The target is UPF0102 protein EW093_15355 from Spirochaetaceae.

Target sequence: MGSYEKGYSGESCACEYLKKKNYDIIKRNFRCRYGEVDIIIYKDGELAFVEVKTWDTLDSFDLSYVINRKKQKRITNASAVFLRDYKGEYTSIRFDVLLLKSNKTVFEYYTNIYMENGLP

Starting nanobody (VHH) sequence: QVQLQESGGGLVQAGGSLRLSCAASGSISDFALVGWYRQAPGKEREFVAGIRNSGRTTYADSVKGRFTISRDNDTVYLQMNSLKPEDTAVYYCAAARSYYGYDAEDVDYWGQGTQVTVSS

Modelled complex:
Amino acid sequence: MGSYEKGYSGESCACEYLKKKNYDIIKRNFRCRYGEVDIIIYKDGELAFVEVKTWDTLDSFDLSYVINRKKQKRITNASAVFLRDYKGEYTSIRFDVLLLKSNKTVFEYYTNIYMENGLP
Amino acid sequence: QVQLQESGGGLVQAGGSLRLSCAASGSISDFALVGWYRQAPGKEREFVAGIRNSGRTTYADSVKGRFTISRDNDTVYLQMNSLKPEDTAVYYCAAARSYYGYDAEDVDYWGQGTQVTVSS
């Protein structure tokens, strides 16, 4: 089976983890021409755009390797497109990374890892 | 694929109560929003109440304090108290996979509707 089905199963585990932390799951697998976001969530006025990554692609963790500037730009572009049609309440946005182990358990969840304005 | 079936509508005098039920033919845990809309004769379909996958509830201003939405597994309820003639409408169960707000156009699945009639 291809990586898409494996990634989809991991995203389901990520969503369950996020629901247990009382987040609303707003959208899964948002894609547009300029980028994509794995999961969009909401709590307490804040929208978070979450990238889900599987740990088994790295021997040791390096966040800079997982989220490079090109990937950040694609995620921030996708967030802008999503927000054009979004009619729900929010006061701020943030960008998060959720790391899974190959056994589909959450290893780490990093919140607010870069700034929202197409950041350096 | 999800099918939604409402029940519990009927005729009631002003000041009375009704409880609507909506049974889903599949799991609704994956939907960002499940809720109730209503349509009075000659009017547009309007949002009444919604419940999100976190359990958070939202109500239209016209029903706050009188109506309560709840969920038990794959069944969604609307308890309607202190009913007024203005509440007369066909009530529709609704489900949306993604939450963009409460506009009817963002709903993915509708029930068949159940008539609620409140006599003065």

All structures and effects on binding here are computed predictions, presumably reasonable but never measured.

The first design makes the substitution A32V in the binder's CDR1, where alanine just grazes the target's I25 and I26. The mutant should bind far less avidly than the starting sequence. It has no reliable predicted placement on the target, perhaps because a branched valine needs more room than this spot offers. The starting nanobody remains the parent sequence, the best so far and the base for further substitutions.

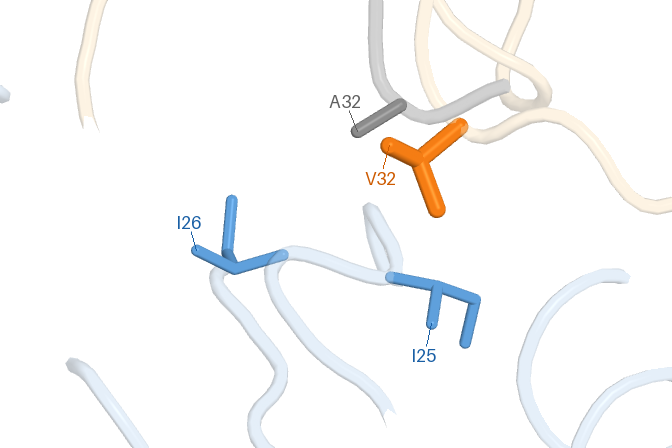
A32V beside target I25 and I26, with the old side chain in gray, the new one in orange and target residues in blue. These views use one predicted model apiece and draw its polar contacts as dashes; a bond that most other predictions lack is treated as absent in the text.

R97T replaces a CDR3 arginine that only brushes the target's I26. The variant is predicted to lose much of its affinity, and no convincing complex emerges. So faint a contact does not explain the loss, though a β-branched threonine might alter the loop's shape.

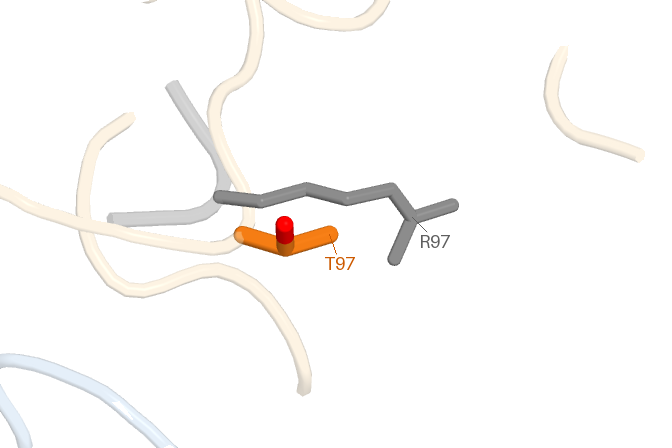
R97T, with no target residue near enough to show.

Further along CDR3, D103Y changes an aspartate that lies against the target's K87 and forms a salt bridge with it. With tyrosine in place, the binder is expected to bind much worse, and its position becomes uncertain. The likely cost is the lost charge pair, possibly compounded by the ring's bulk.

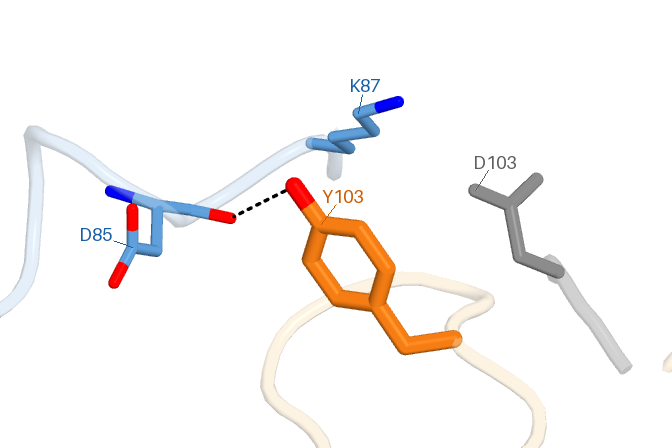
D103Y with target D85 and K87.

R52M and N53I come together in CDR2. The binder's R52 rests on target D24 in a salt bridge, while its N53 touches target K19 and I25 and hydrogen-bonds to the I25 backbone. Relative to the parent sequence, the pair greatly weakens the predicted association, leaving no dependable structure. Neither hydrophobic side chain can supply those polar bonds, but the blame cannot be divided between them.

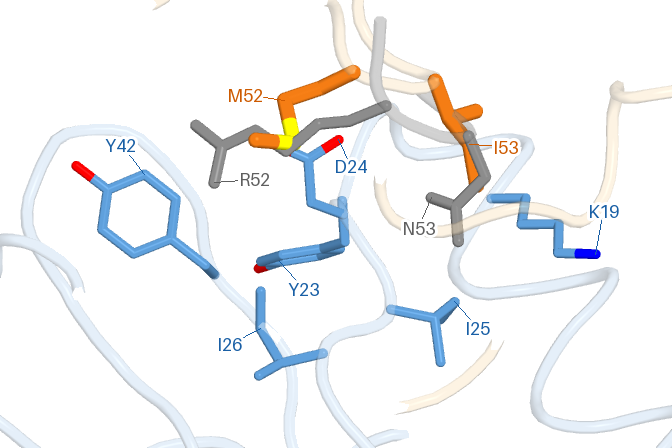
R52M and N53I with target residues including K19, D24 and I25.

The next design combines R56K and Y99K. In CDR2, R56 forms another salt bridge to target D24. In CDR3, Y99 sits against target I26, Y86 and G88, its backbone hydrogen-bonded to that of I26. With both lysines, the modelled binder appears to bind far less tightly and finds no clear docking position. Putting a charge on a largely hydrophobic patch is a plausible cause, although the shorter reach at position 56 could also matter.

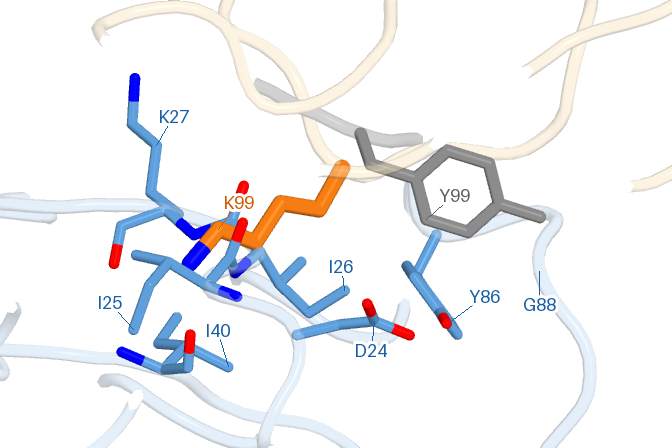
Y99K overlaid on the parent's pose, near target I26, Y86 and G88.

Y99F removes only the hydroxyl from that same tyrosine beside target I26, Y86 and G88. The computed effect on binding is a large improvement, and this design becomes the parent sequence. F99 keeps the backbone bond and the packing with I26 and Y86, but no longer rests on G88. Elsewhere, the binder's D30 now lies near the like-charged target E16. These contacts do not obviously explain the gain, but the patch may prefer a ring with no polar group to bury.

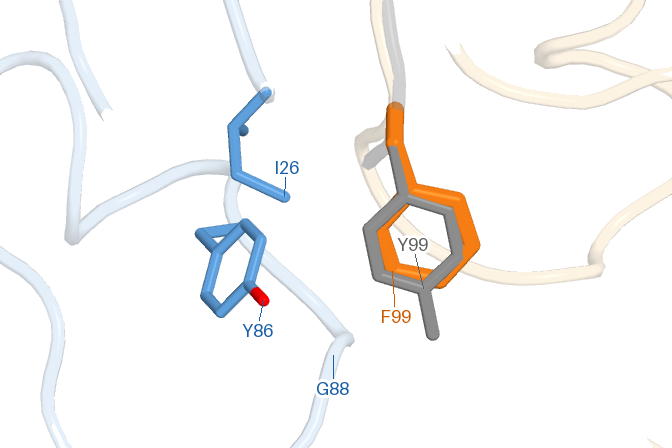
Y99F with target I26, Y86 and G88.

R52K and S98E alter the binder's R52 salt bridge to target D24 and a CDR3 serine that touches and hydrogen-bonds to target K27. The double mutant should bind much less avidly than the new parent, and it yields no trustworthy complex. The charges look complementary on paper, so geometry may be the problem: lysine lacks arginine's forked tip, and glutamate is considerably larger than serine. Either could be responsible.

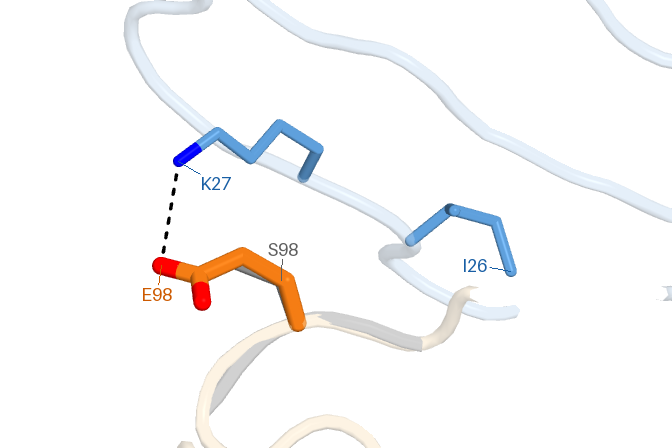
S98E with target I26 and K27.

R56H puts histidine in place of the other arginine paired with target D24. This variant is predicted to lose affinity. H56 makes no lasting contact, probably because it is too short and mostly uncharged. Other contacts shift too: the binder's S29 and S54 gain backbone hydrogen bonds to target K19 and D24, respectively, while its D30 and N53 let go of K19.

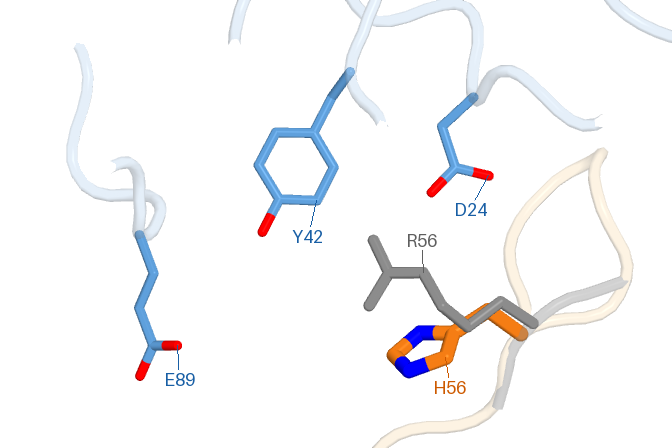
R56H with target D24, Y42 and E89.

S54K changes a CDR2 serine that nestles against target D24 and hydrogen-bonds to it. With lysine here, the binder is expected to bind far worse, and it cannot be placed with any certainty. A positive charge beside aspartate sounds attractive, but this close approach may call for a small side chain.

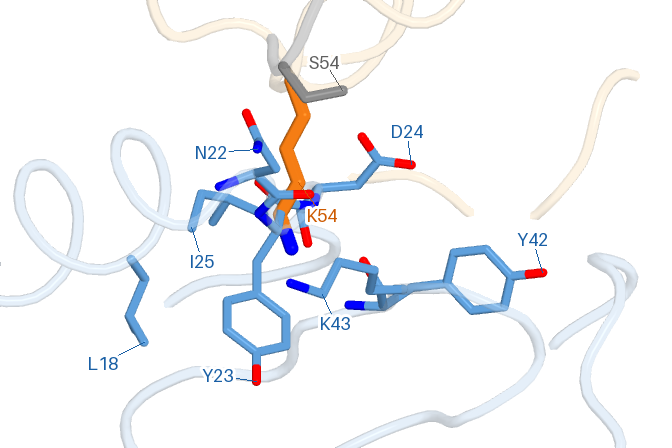
S54K overlaid on the parent's pose, near target N22, Y23, D24 and Y42.

N53M replaces the binder asparagine that touches target K19 and bonds to the I25 backbone. Relative to the parent sequence, it sharply weakens the computed association, and no well-defined complex results. Methionine is longer and lacks the amide, which suggests that a compact hydrogen-bonding group matters more here than hydrophobic surface.

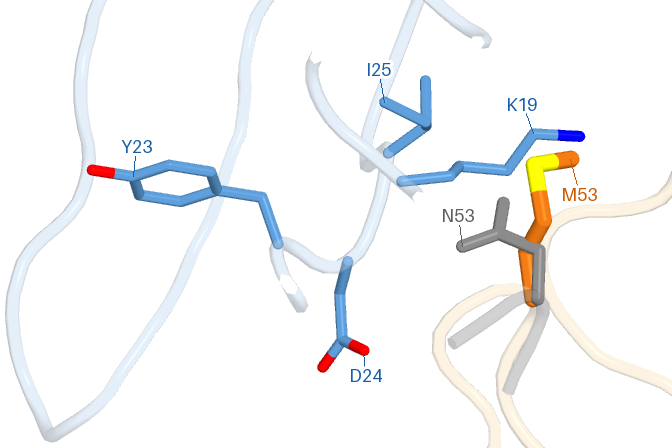
N53M overlaid on the parent's pose, with target K19, Y23, D24 and I25.

In CDR3, Y100I swaps out a tyrosine that lies on target F82 and D85 and shares a backbone hydrogen bond with K87. With isoleucine, the modelled binder appears to bind less tightly. I100 touches target K87 and makes backbone bonds to both K87 and G88, but the F82 and D85 contacts vanish. The added bond apparently cannot make up for the ring's reach and broad face.

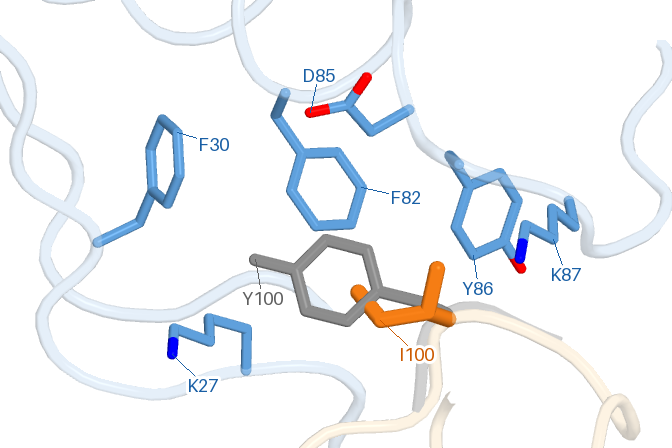
Y100I with target residues including F82, D85 and K87.

R97F and S98L make two neighboring CDR3 positions hydrophobic, replacing the arginine that skims target I26 and the serine bonded to target K27. The predicted effect on binding is a large reduction, with no credible bound arrangement. Leucine cannot keep serine's hydrogen bond, and either new side chain might crowd the loop.

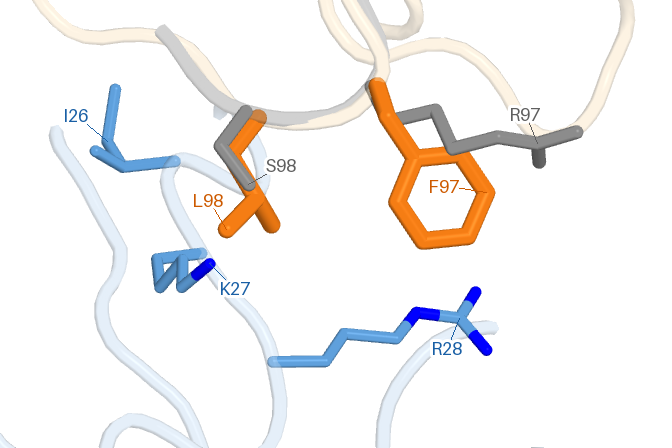
R97F and S98L overlaid on the parent's pose, with target I26, K27 and R28.

R56K returns alongside F99W, changing a salt bridge to target D24 and the ring that sits on target I26 and Y86. This mutant should bind far less avidly than the parent sequence, and its placement is unresolved. Tryptophan may be too large for the patch. However, R56K is present in both this design and the Y99K one, so it could account for either loss.

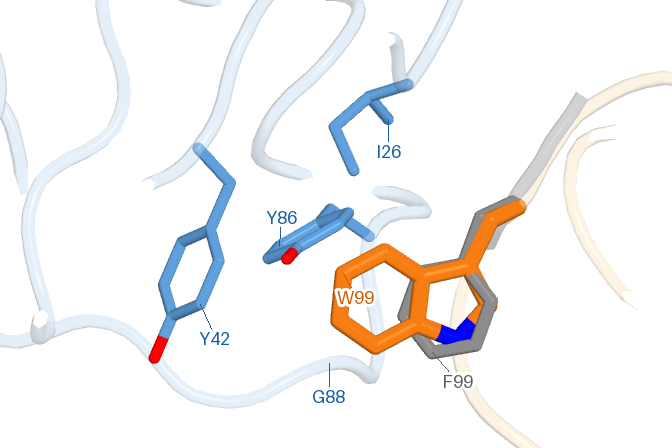
F99W with target I26, Y42, Y86 and G88.

Y100R puts a long, charged side chain where the binder's tyrosine meets target F82 and D85. The variant is expected to lose affinity. R100 does reach F82, touching it and hydrogen-bonding to its backbone, and it forms backbone bonds with target K87 and G88. Yet it neither packs against D85 nor forms a salt bridge with it. As with isoleucine, the inference is that a ring covering both F82 and D85 is worth more than extra hydrogen bonds.

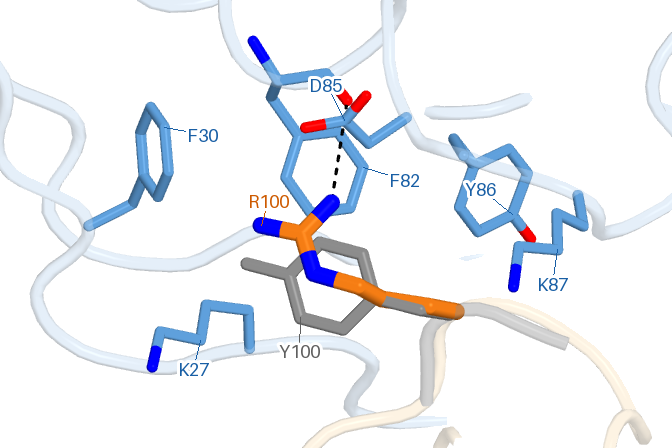
Y100R with target residues including F82, D85 and K87.

D30W is paired with N53M. In the parent, CDR1's D30 forms a salt bridge with target K19 while lying near target E16, and the binder's N53 contacts target K19 and I25. With both in place, the binder is predicted to bind much worse and has no settled position. N53M does comparable damage alone, so this says little about tryptophan at position 30.

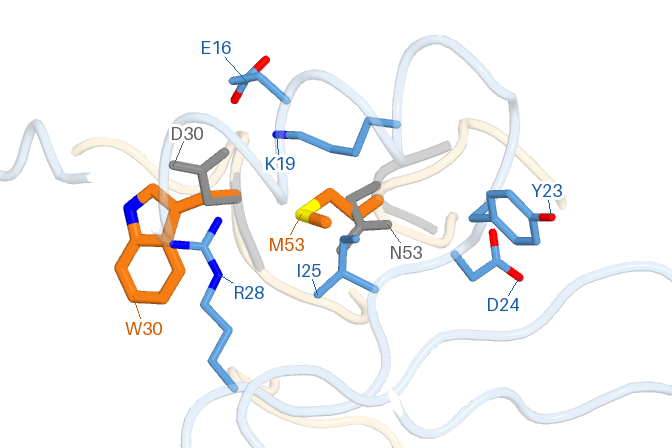
D30W and N53M overlaid on the parent's pose, near target E16, K19, I25 and R28.

S29D changes a CDR1 serine in glancing contact with target K19. Relative to the parent sequence, it leaves the predicted association about the same and is not carried forward. D29 makes a backbone hydrogen bond to K19 but no salt bridge. That bond needs no particular side chain, which may be why the added charge matters little.

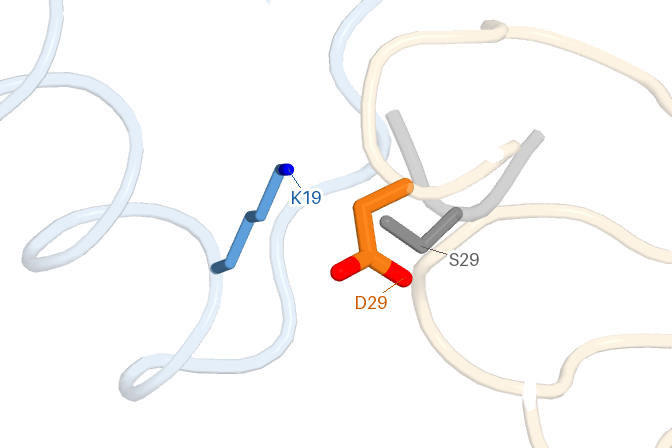
S29D with target K19.

A96K and R97E sit at the start of CDR3, where the alanine has no persistent target contact and the arginine only grazes target I26. With both, the modelled binder appears to bind more tightly, and the pair is kept. K96 still makes no steady contact, and E97 still just brushes I26. Elsewhere, the binder's S29 gains a backbone hydrogen bond to target K19, and its N53 bonds to the backbone of target Y23. Meanwhile, binder S54 stops packing against target D24, and binder D106 loses its salt bridge to target K87. The benefit is probably indirect, perhaps through loop shape or charge balance, and cannot be assigned to either substitution alone.

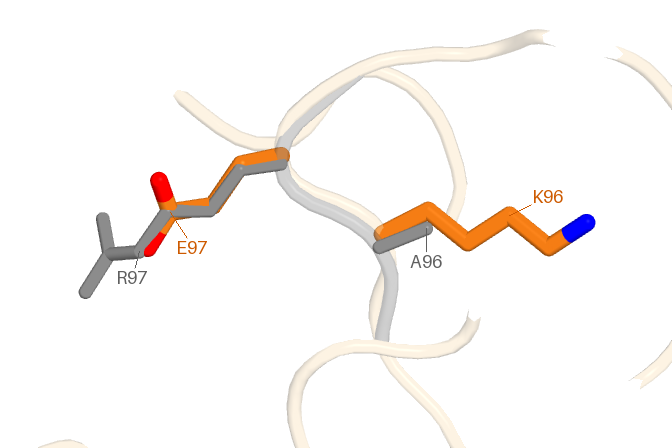
A96K and R97E, with no target residue near enough to show.

The best design overall carries A96K, R97E and Y99F. It is predicted to bind far better than the starting nanobody, with a confidently modelled interface.

Final sequence: QVQLQESGGGLVQAGGSLRLSCAASGSISDFALVGWYRQAPGKEREFVAGIRNSGRTTYADSVKGRFTISRDNDTVYLQMNSLKPEDTAVYYCAAKESFYGYDAEDVDYWGQGTQVTVSS

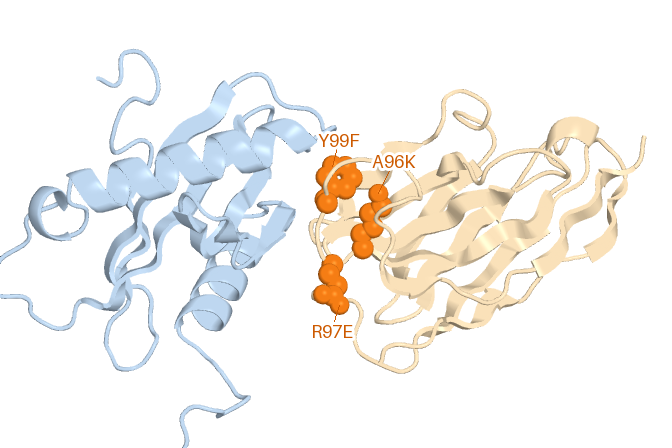
The final complex, with the target in pale blue, the binder in pale orange and the side chains changed from the start as orange spheres.

Against this target, the predictions favor two aromatic residues in CDR3: phenylalanine at 99 on target I26 and Y86, and tyrosine at 100 across target F82 and D85, each secured by a backbone hydrogen bond. Around them they favor closely fitted polar groups. The binder's R52, S54 and R56 converge on target D24, and its N53 bonds to the backbone of target Y23 and I25. Binder S98 meets target K27, binder D103 pairs with target K87, and binder D30 pairs with target K19 and R28.

The predictions argue against enlarging binder positions 32 and 54, removing the amide at 53 or the charges at 56 and 103, and giving up the ring at 100. Position 29 tolerates aspartate. Even positions that hardly touch the target deserve care: threonine at 97 is strongly disfavored, while glutamate there, together with lysine at 96, improves predicted binding.